# Side-chain swaps in a nanobody against an Entamoeba Sm protein

The target is an Sm domain-containing protein from Entamoeba, possibly just one domain of it, and the binder is a nanobody (VHH).

Target sequence: MSKLSWHATASLLEDVDWPFYVVVTYGHGYQYFSGILRTFDKYGNISLSDCQEHIYFNGFQAHKPLGKVLTVFGDSVAMCGRYDKTKSKNIPEKPFAELEREYKKSVTF

Starting nanobody: EVQLVESGGGLVQTGDSLRLSCAASGSLDGVLEMAWFRQAPGKQRELVARVKFSGGTDYADFAKVRFTISRDTAKQTVYLQMSSLRPEDTAVYYCAVKAIYYDYWGQGTQVTVSS

Computed backbone of the complex, before any changes:
Amino acid sequence: MSKLSWHATASLLEDVDWPFYVVVTYGHGYQYFSGILRTFDKYGNISLSDCQEHIYFNGFQAHKPLGKVLTVFGDSVAMCGRYDKTKSKNIPEKPFAELEREYKKSVTF
Amino acid sequence: EVQLVESGGGLVQTGDSLRLSCAASGSLDGVLEMAWFRQAPGKQRELVARVKFSGGTDYADFAKVRFTISRDTAKQTVYLQMSSLRPEDTAVYYCAVKAIYYDYWGQGTQVTVSS
Repeated sequence: MSKLSWHATASLLEDVDWPFYVVVTYGHGYQYFSGILRTFDKYGNISLSDCQEHIYFNGFQAHKPLGKVLTVFGDSVAMCGRYDKTKSKNIPEKPFAELEREYKKSVTF
Repeated sequence: EVQLVESGGGLVQTGDSLRLSCAASGSLDGVLEMAWFRQAPGKQRELVARVKFSGGTDYADFAKVRFTISRDTAKQTVYLQMSSLRPEDTAVYYCAVKAIYYDYWGQGTQVTVSS
């Protein structure tokens, strides 16, 4: 049984049922997700409900609903924490597919 | 809020080396990567190199052999070591920081390489 489960459980328990964000690494870029933190395990795997994917790029933002539950492997997490939608409220919106194409070009050479 | 100050640019000759520095002030919470871009007159801004908080680095093809990006976490500083400089490296070099919501840019430092 991992020592991480005791201390990590105590920290993440405060965040269960609250808005939460997770940034994961993939390739040369990042994926951003928000949702409600529902579960976590001793390996740092996380589940979120009511999820959206976000893109923040070049002064714009875009959002796409993902369905009901997202599970993220802990070793792919670059960053996570309480999600506060007001931190991006002044960023202008762009269609998700358009901003996604622009972002993918910026992270592929 | 993050503020970026570049230094180390200047006029040098072909074959010379330069080290650019970018000092970040303010909170680096939420920073995902730091990068160098450059823009030559009449050209679009292009990535030179980046270093991710997760530890990876990426380089443009023209930079892979001659340039090295590095980071001093304690000083909140990112460096670009440029070697074997050529006139085509003449550009304004910009430091950039990617955070969760925002990108931050420095004002740029001029590098001029004479033949």

Residues are numbered sequentially along each chain, not by an antibody scheme. All structures and outcomes here come from computational prediction, and none from experiment.

In the starting design, the binder's L32 (CDR1) and I100 (CDR3) rest on a hydrophobic patch of the target's strands. Both touch target Y32 and M79, with L32 also reaching V23 and Y30, and I100 reaching Y21. Further along CDR3, Y101 lies against target Y56, K87 and S88, and Y102 against I91. Framework L47 and CDR2's R50 meet target F109, and R50 hydrogen-bonds to the backbone of target H28. Each design is made from, and compared with, the best so far: the incumbent.

## L32I

With L32I in CDR1, predicted binding is far weaker. Leucine contacts target V23, Y30, Y32 and M79, whereas the isoleucine design has no reliable placement. The two are equally hydrophobic, so shape probably matters: isoleucine branches closer to the backbone.

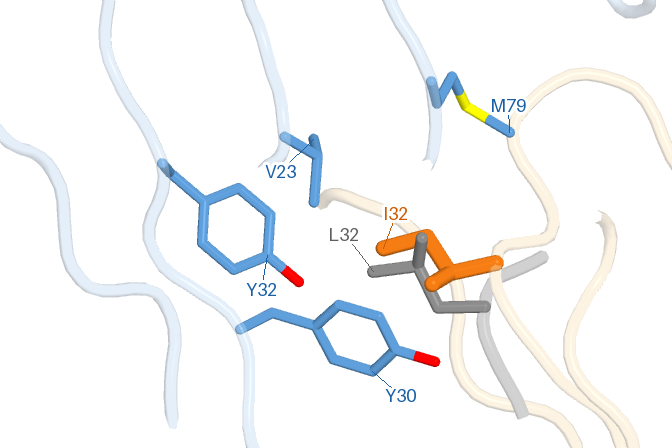
L32I beside target V23, Y30, Y32 and M79, with the old side chain gray, the new one orange and target residues blue. Throughout, dashed lines are the polar contacts of just the one model drawn; the discussion ignores those that don't recur across predictions.

## E33D/D103E

E33D/D103E outperforms the starting design in silico and becomes the incumbent. In CDR1, E33 only grazes target Y30, while the shorter D33 sits against it and forms a hydrogen bond. In CDR3, D103 has no consistent partner, while the longer E103 reaches target F57 and hydrogen-bonds to the N58 backbone. Either swap could contribute.

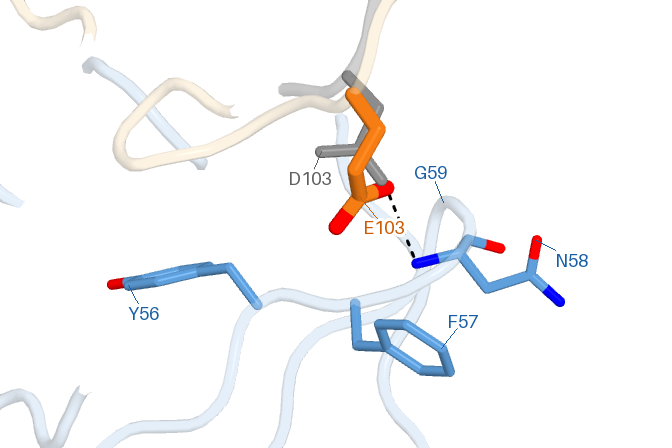
D103E with target Y56, F57, N58 and G59.

## G30S

G30S in CDR1 leaves predicted binding about the same, and the incumbent stays. Serine, like glycine, only brushes target M79. Elsewhere, new contacts with target F109 and A78 may offset lost ones, including hydrogen bonds to Y30 and H28.

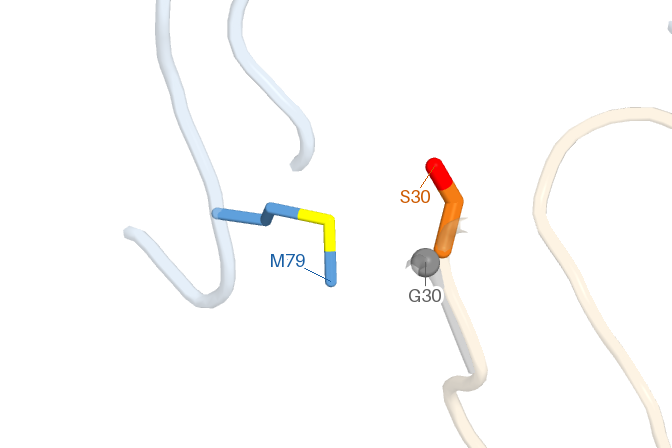
G30S next to target M79.

## L32M/R50F

L32M/R50F ranks far lower. The design cannot be placed with confidence, so its contacts are unknown. It replaces the leucine on the hydrophobic patch with a more flexible chain and removes the arginine that bonds to target H28's backbone. Their separate costs are unclear.

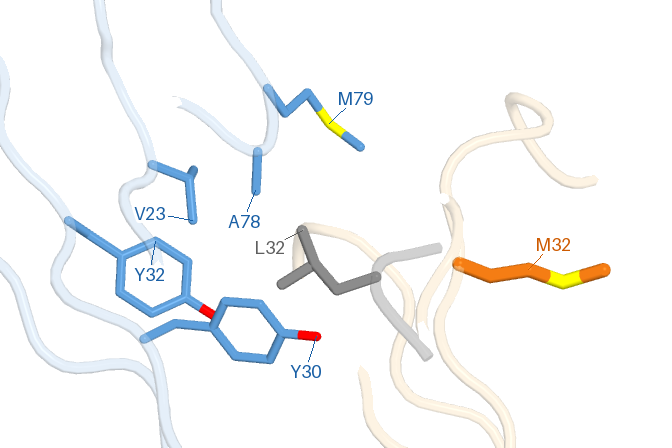
L32M, laid onto the earlier design's pose, with target V23, Y30, Y32, A78 and M79.

## Y102S

Y102S in CDR3 is predicted to weaken binding. The tyrosine ring lies against target I91, but serine finds no lasting partner, probably being too small to cover that hydrophobic side chain. The nanobody shifts, gaining contacts at target T108 and F109 while losing others at A78 and F57.

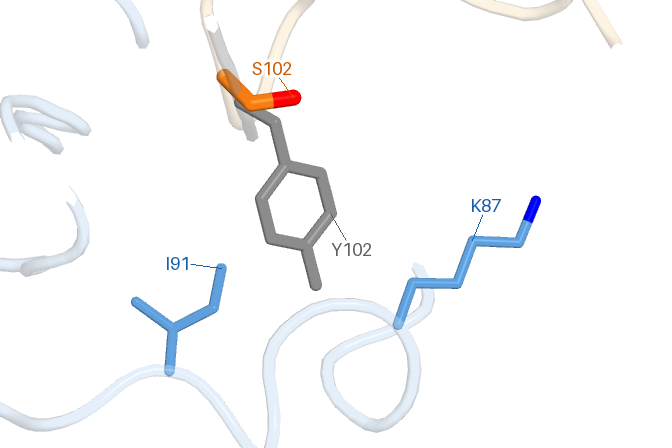
Y102S near target K87 and I91.

## D33E/S54L

D33E/S54L underperforms the incumbent in silico. E33 keeps the hydrogen bond to target Y30 but now leans on F109 instead of that tyrosine. In CDR2, S54 sits against target A78, whereas the bulkier leucine only skims V77 and A78. Either looser fit might be responsible.

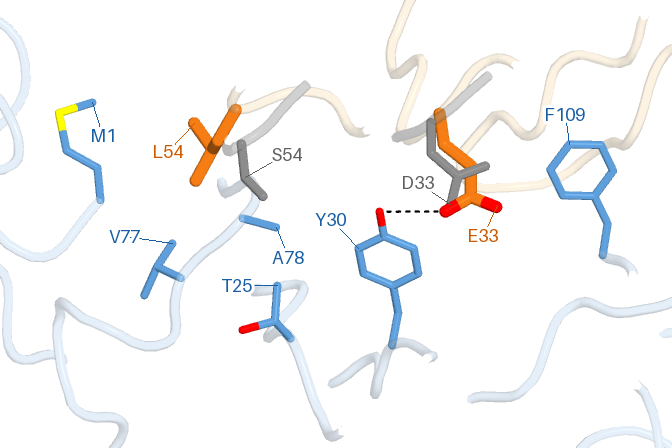
D33E/S54L with target M1, T25, Y30, V77, A78 and F109.

## D58E

D58E in CDR2 is expected to hurt binding. Glutamate hydrogen-bonds to target H28, which aspartate hardly reaches. However, the binder's Y101 loses target I91, and its E103 loses the bond to N58. The local gain may come at the expense of CDR3's fit.

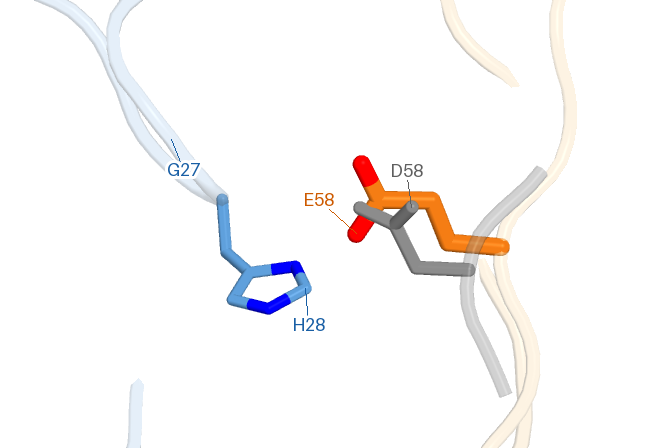
D58E beside target G27 and H28.

## G30F

G30F is predicted to strengthen binding and is carried forward. Where glycine scarcely meets target M79, phenylalanine lies against both M79 and K87. The ring plausibly covers nonpolar surface that glycine and serine leave open. The pose also shifts: the binder's F53 gains target A78 and a backbone hydrogen bond to Y30, while L32 loses its own bond to Y30 and its contact with M79.

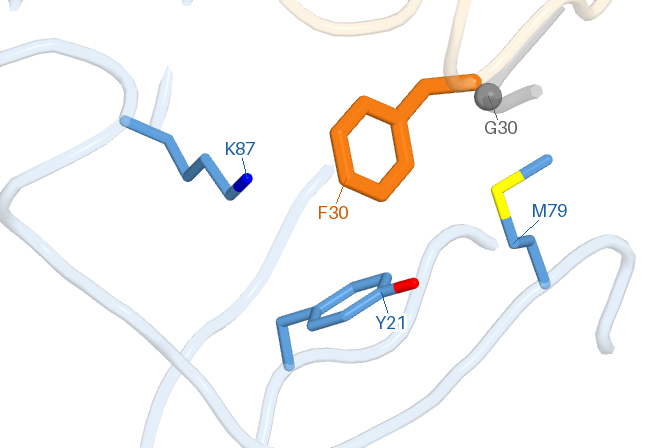
G30F with target Y21, M79 and K87.

## R50S/Y101V

Predicted binding is much weaker for R50S/Y101V, which yields no dependable pose. In the incumbent, R50 only brushes target F109, while Y101 spans Y56, K87, S88 and I91. Losing that broad aromatic contact seems the likelier cause, though the swaps are not separated.

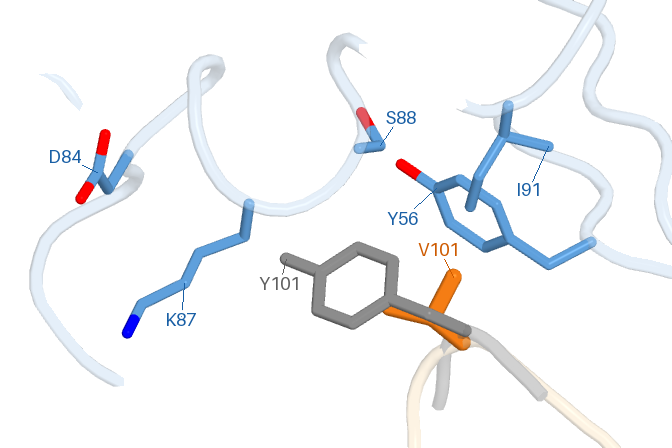
Y101V, laid onto the earlier design's pose, with target Y56, D84, K87, S88 and I91.

## F53V/V97I

F53V/V97I ranks higher and takes over as the incumbent. In CDR2, valine keeps target A78 but gives up phenylalanine's M79 contact and backbone bond to Y30. Position 97 in CDR3 only grazes target F109 with either residue. Meanwhile, the binder's F30 gains Y21, L32 regains M79 and D33 reaches F109, although K98 and E103 lose their hold on target Y56, F57 and N58. A smaller residue at 53 may let CDR1 settle more closely, but V97I could also contribute.

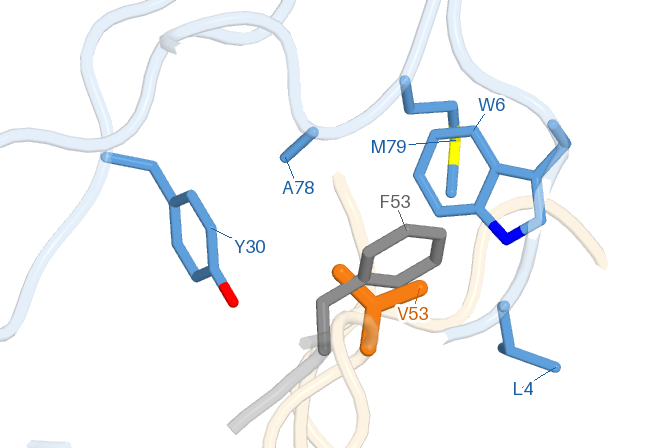
F53V with target L4, W6, Y30, A78 and M79.

## D33G/Y101W

D33G/Y101W underperforms by a wide margin in silico. Glycine loses aspartate's hydrogen bond to target Y30 and its contact with F109. Tryptophan keeps tyrosine's partners, target Y56, K87 and S88, and adds I91. The missing aspartate is a plausible cause, but the larger ring may also fit poorly.

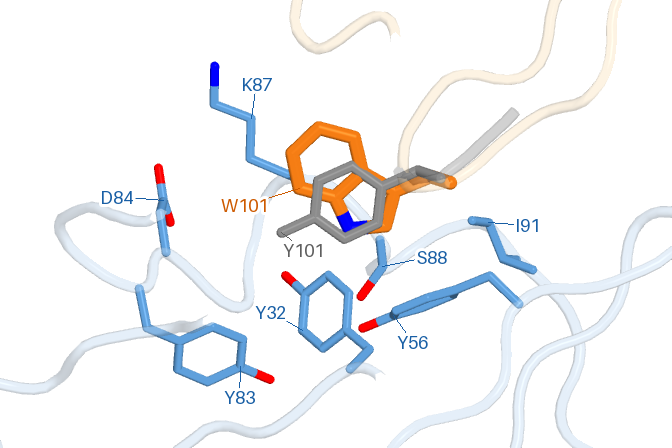
Y101W with target Y32, Y56, Y83, D84, K87, S88 and I91.

## V53F/S54L

V53F/S54L is expected to hurt binding. F53 recovers target M79 and the backbone bond to Y30, and L54 rests against target K3, which serine hardly touches. Yet the binder's F30 loses target Y21. That fits the idea that bulk in CDR2 unsettles CDR1, without showing which swap is responsible.

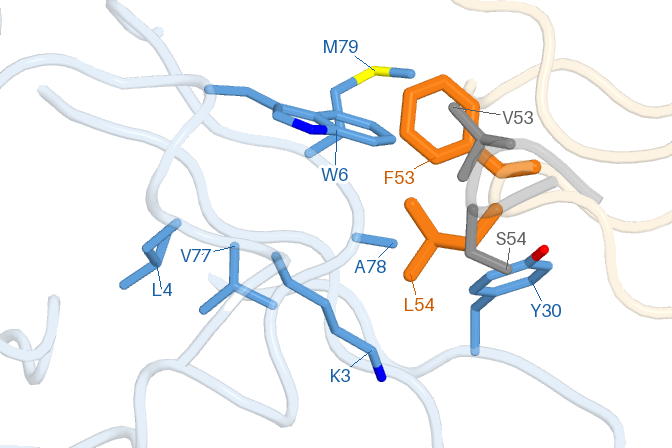
V53F/S54L with target K3, L4, W6, Y30, V77, A78 and M79.

## D33I/Y101W

D33I/Y101W ranks far below the incumbent. Isoleucine retains contact with target Y30 and F109 but cannot make aspartate's hydrogen bond. W101 again adds target I91, while the binder's F30 loses Y21. Both tryptophan designs also lack D33, so tryptophan's own effect remains uncertain.

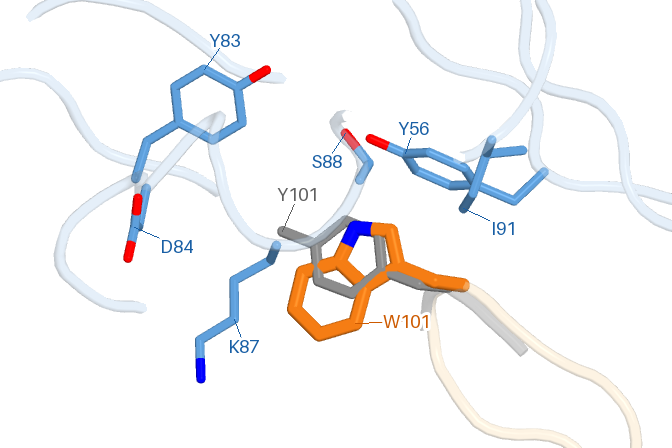
Y101W with target Y56, Y83, D84, K87, S88 and I91.

## D58G/Y101E

D58G/Y101E is predicted to weaken binding sharply, and no convincing complex emerges. Glycine removes the side chain that now hydrogen-bonds to target H28, and glutamate replaces the ring lying against target Y56, K87 and S88. A possible charge pair with K87 evidently does not make up for the combined loss.

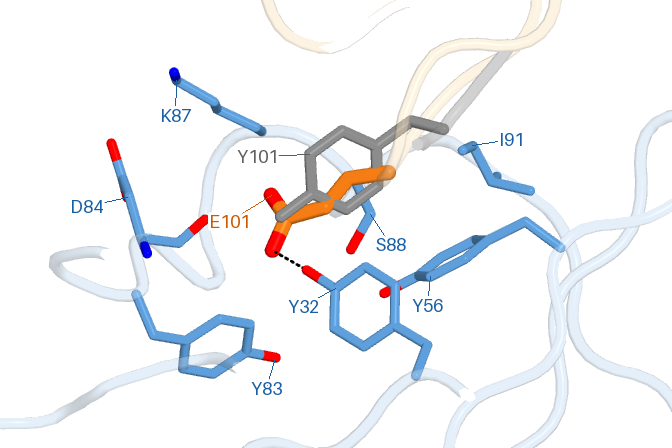
Y101E with target Y32, Y56, Y83, D84, K87, S88 and I91.

## D33E

With D33E alone, predicted binding is weaker. Both acids hydrogen-bond to target Y30 and contact Y30 and F109, so the contacts do not explain the difference. The shorter aspartate may hold the same bond with less strain.

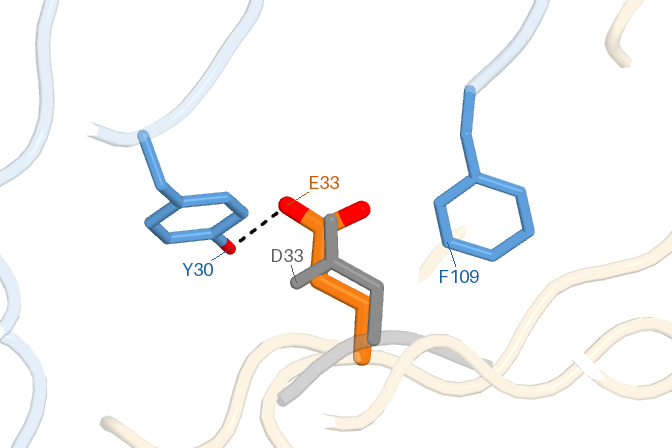
D33E with target Y30 and F109.

## L32I/D33I

L32I/D33I underperforms in silico, with a shifted pose. I32 keeps only target Y30, losing V23, Y32 and M79, and I33 stays against Y30 and F109 without the hydrogen bond. The binder's K98 and Y101 gain bonds to target Y56 and Y32, respectively, which apparently cannot offset the poorer fit of CDR1.

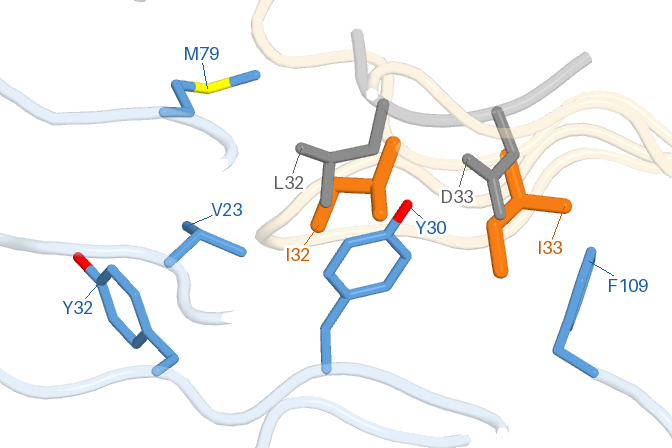
L32I/D33I with target V23, Y30, Y32, M79 and F109.

## F30I

F30I ranks much lower. Phenylalanine bridges target Y21, M79 and K87, while isoleucine reaches only M79. The binder's L32 and I100 also lose M79. Hydrophobicity alone seems insufficient here, and the ring's reach and flat face probably matter.

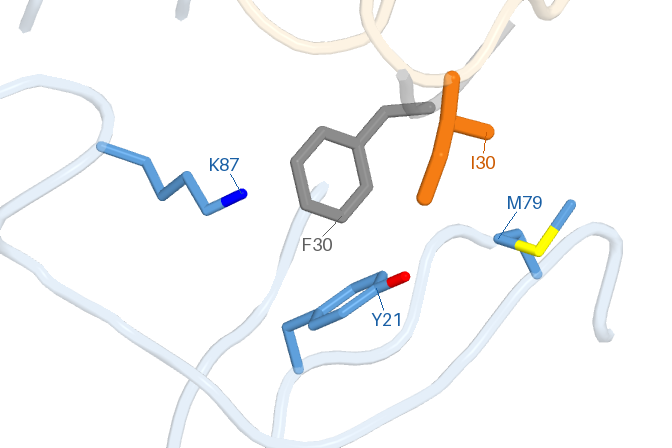
F30I with target Y21, M79 and K87.

## The final design

The best design carries G30F/E33D/F53V/V97I/D103E. It ranks far above the start, and its interface is predicted with confidence.

Final nanobody: EVQLVESGGGLVQTGDSLRLSCAASGSLDFVLDMAWFRQAPGKQRELVARVKVSGGTDYADFAKVRFTISRDTAKQTVYLQMSSLRPEDTAVYYCAIKAIYYEYWGQGTQVTVSS

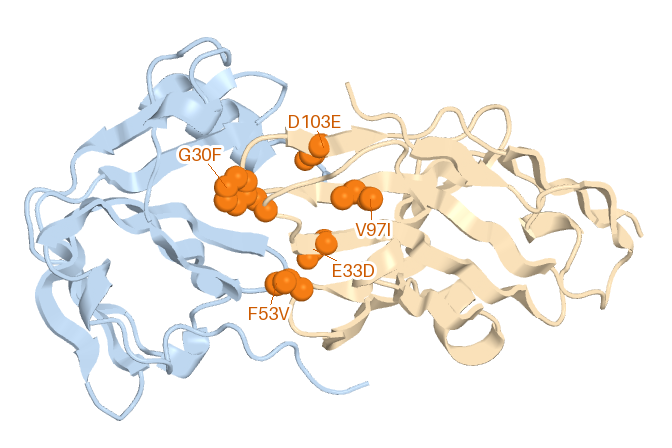
The final complex, with the target pale blue, the binder pale orange and side chains that differ from the start as orange spheres.

## What this target wants from a binder

The predictions favor close, well-shaped coverage of the target's Y21, V23, Y30, Y32 and M79. On the binder, that means an aromatic ring at 30 and leucine at 32, supported by I100, which is never varied. Aspartate is preferred at 33, where it hydrogen-bonds to target Y30.

In CDR3, the predictions favor keeping Y102 against target I91 and Y101 against Y56, K87 and S88, although 101 is only changed alongside other positions. In CDR2, they favor D58 by target H28, and compact residues at 53 and 54, again judged from paired swaps. Target F109 ends up surrounded by the binder's D33, A35, F37, A96, K98 and E103, with R50 bonded to its backbone. The individual value of I97 and E103 remains unresolved.

The swaps to avoid, on these predictions, are isoleucine at 30 or 32, longer acids at 33 or 58, serine at 102, and added bulk at 53 and 54. A new contact is no guarantee of stronger predicted binding, especially when established contacts are lost elsewhere.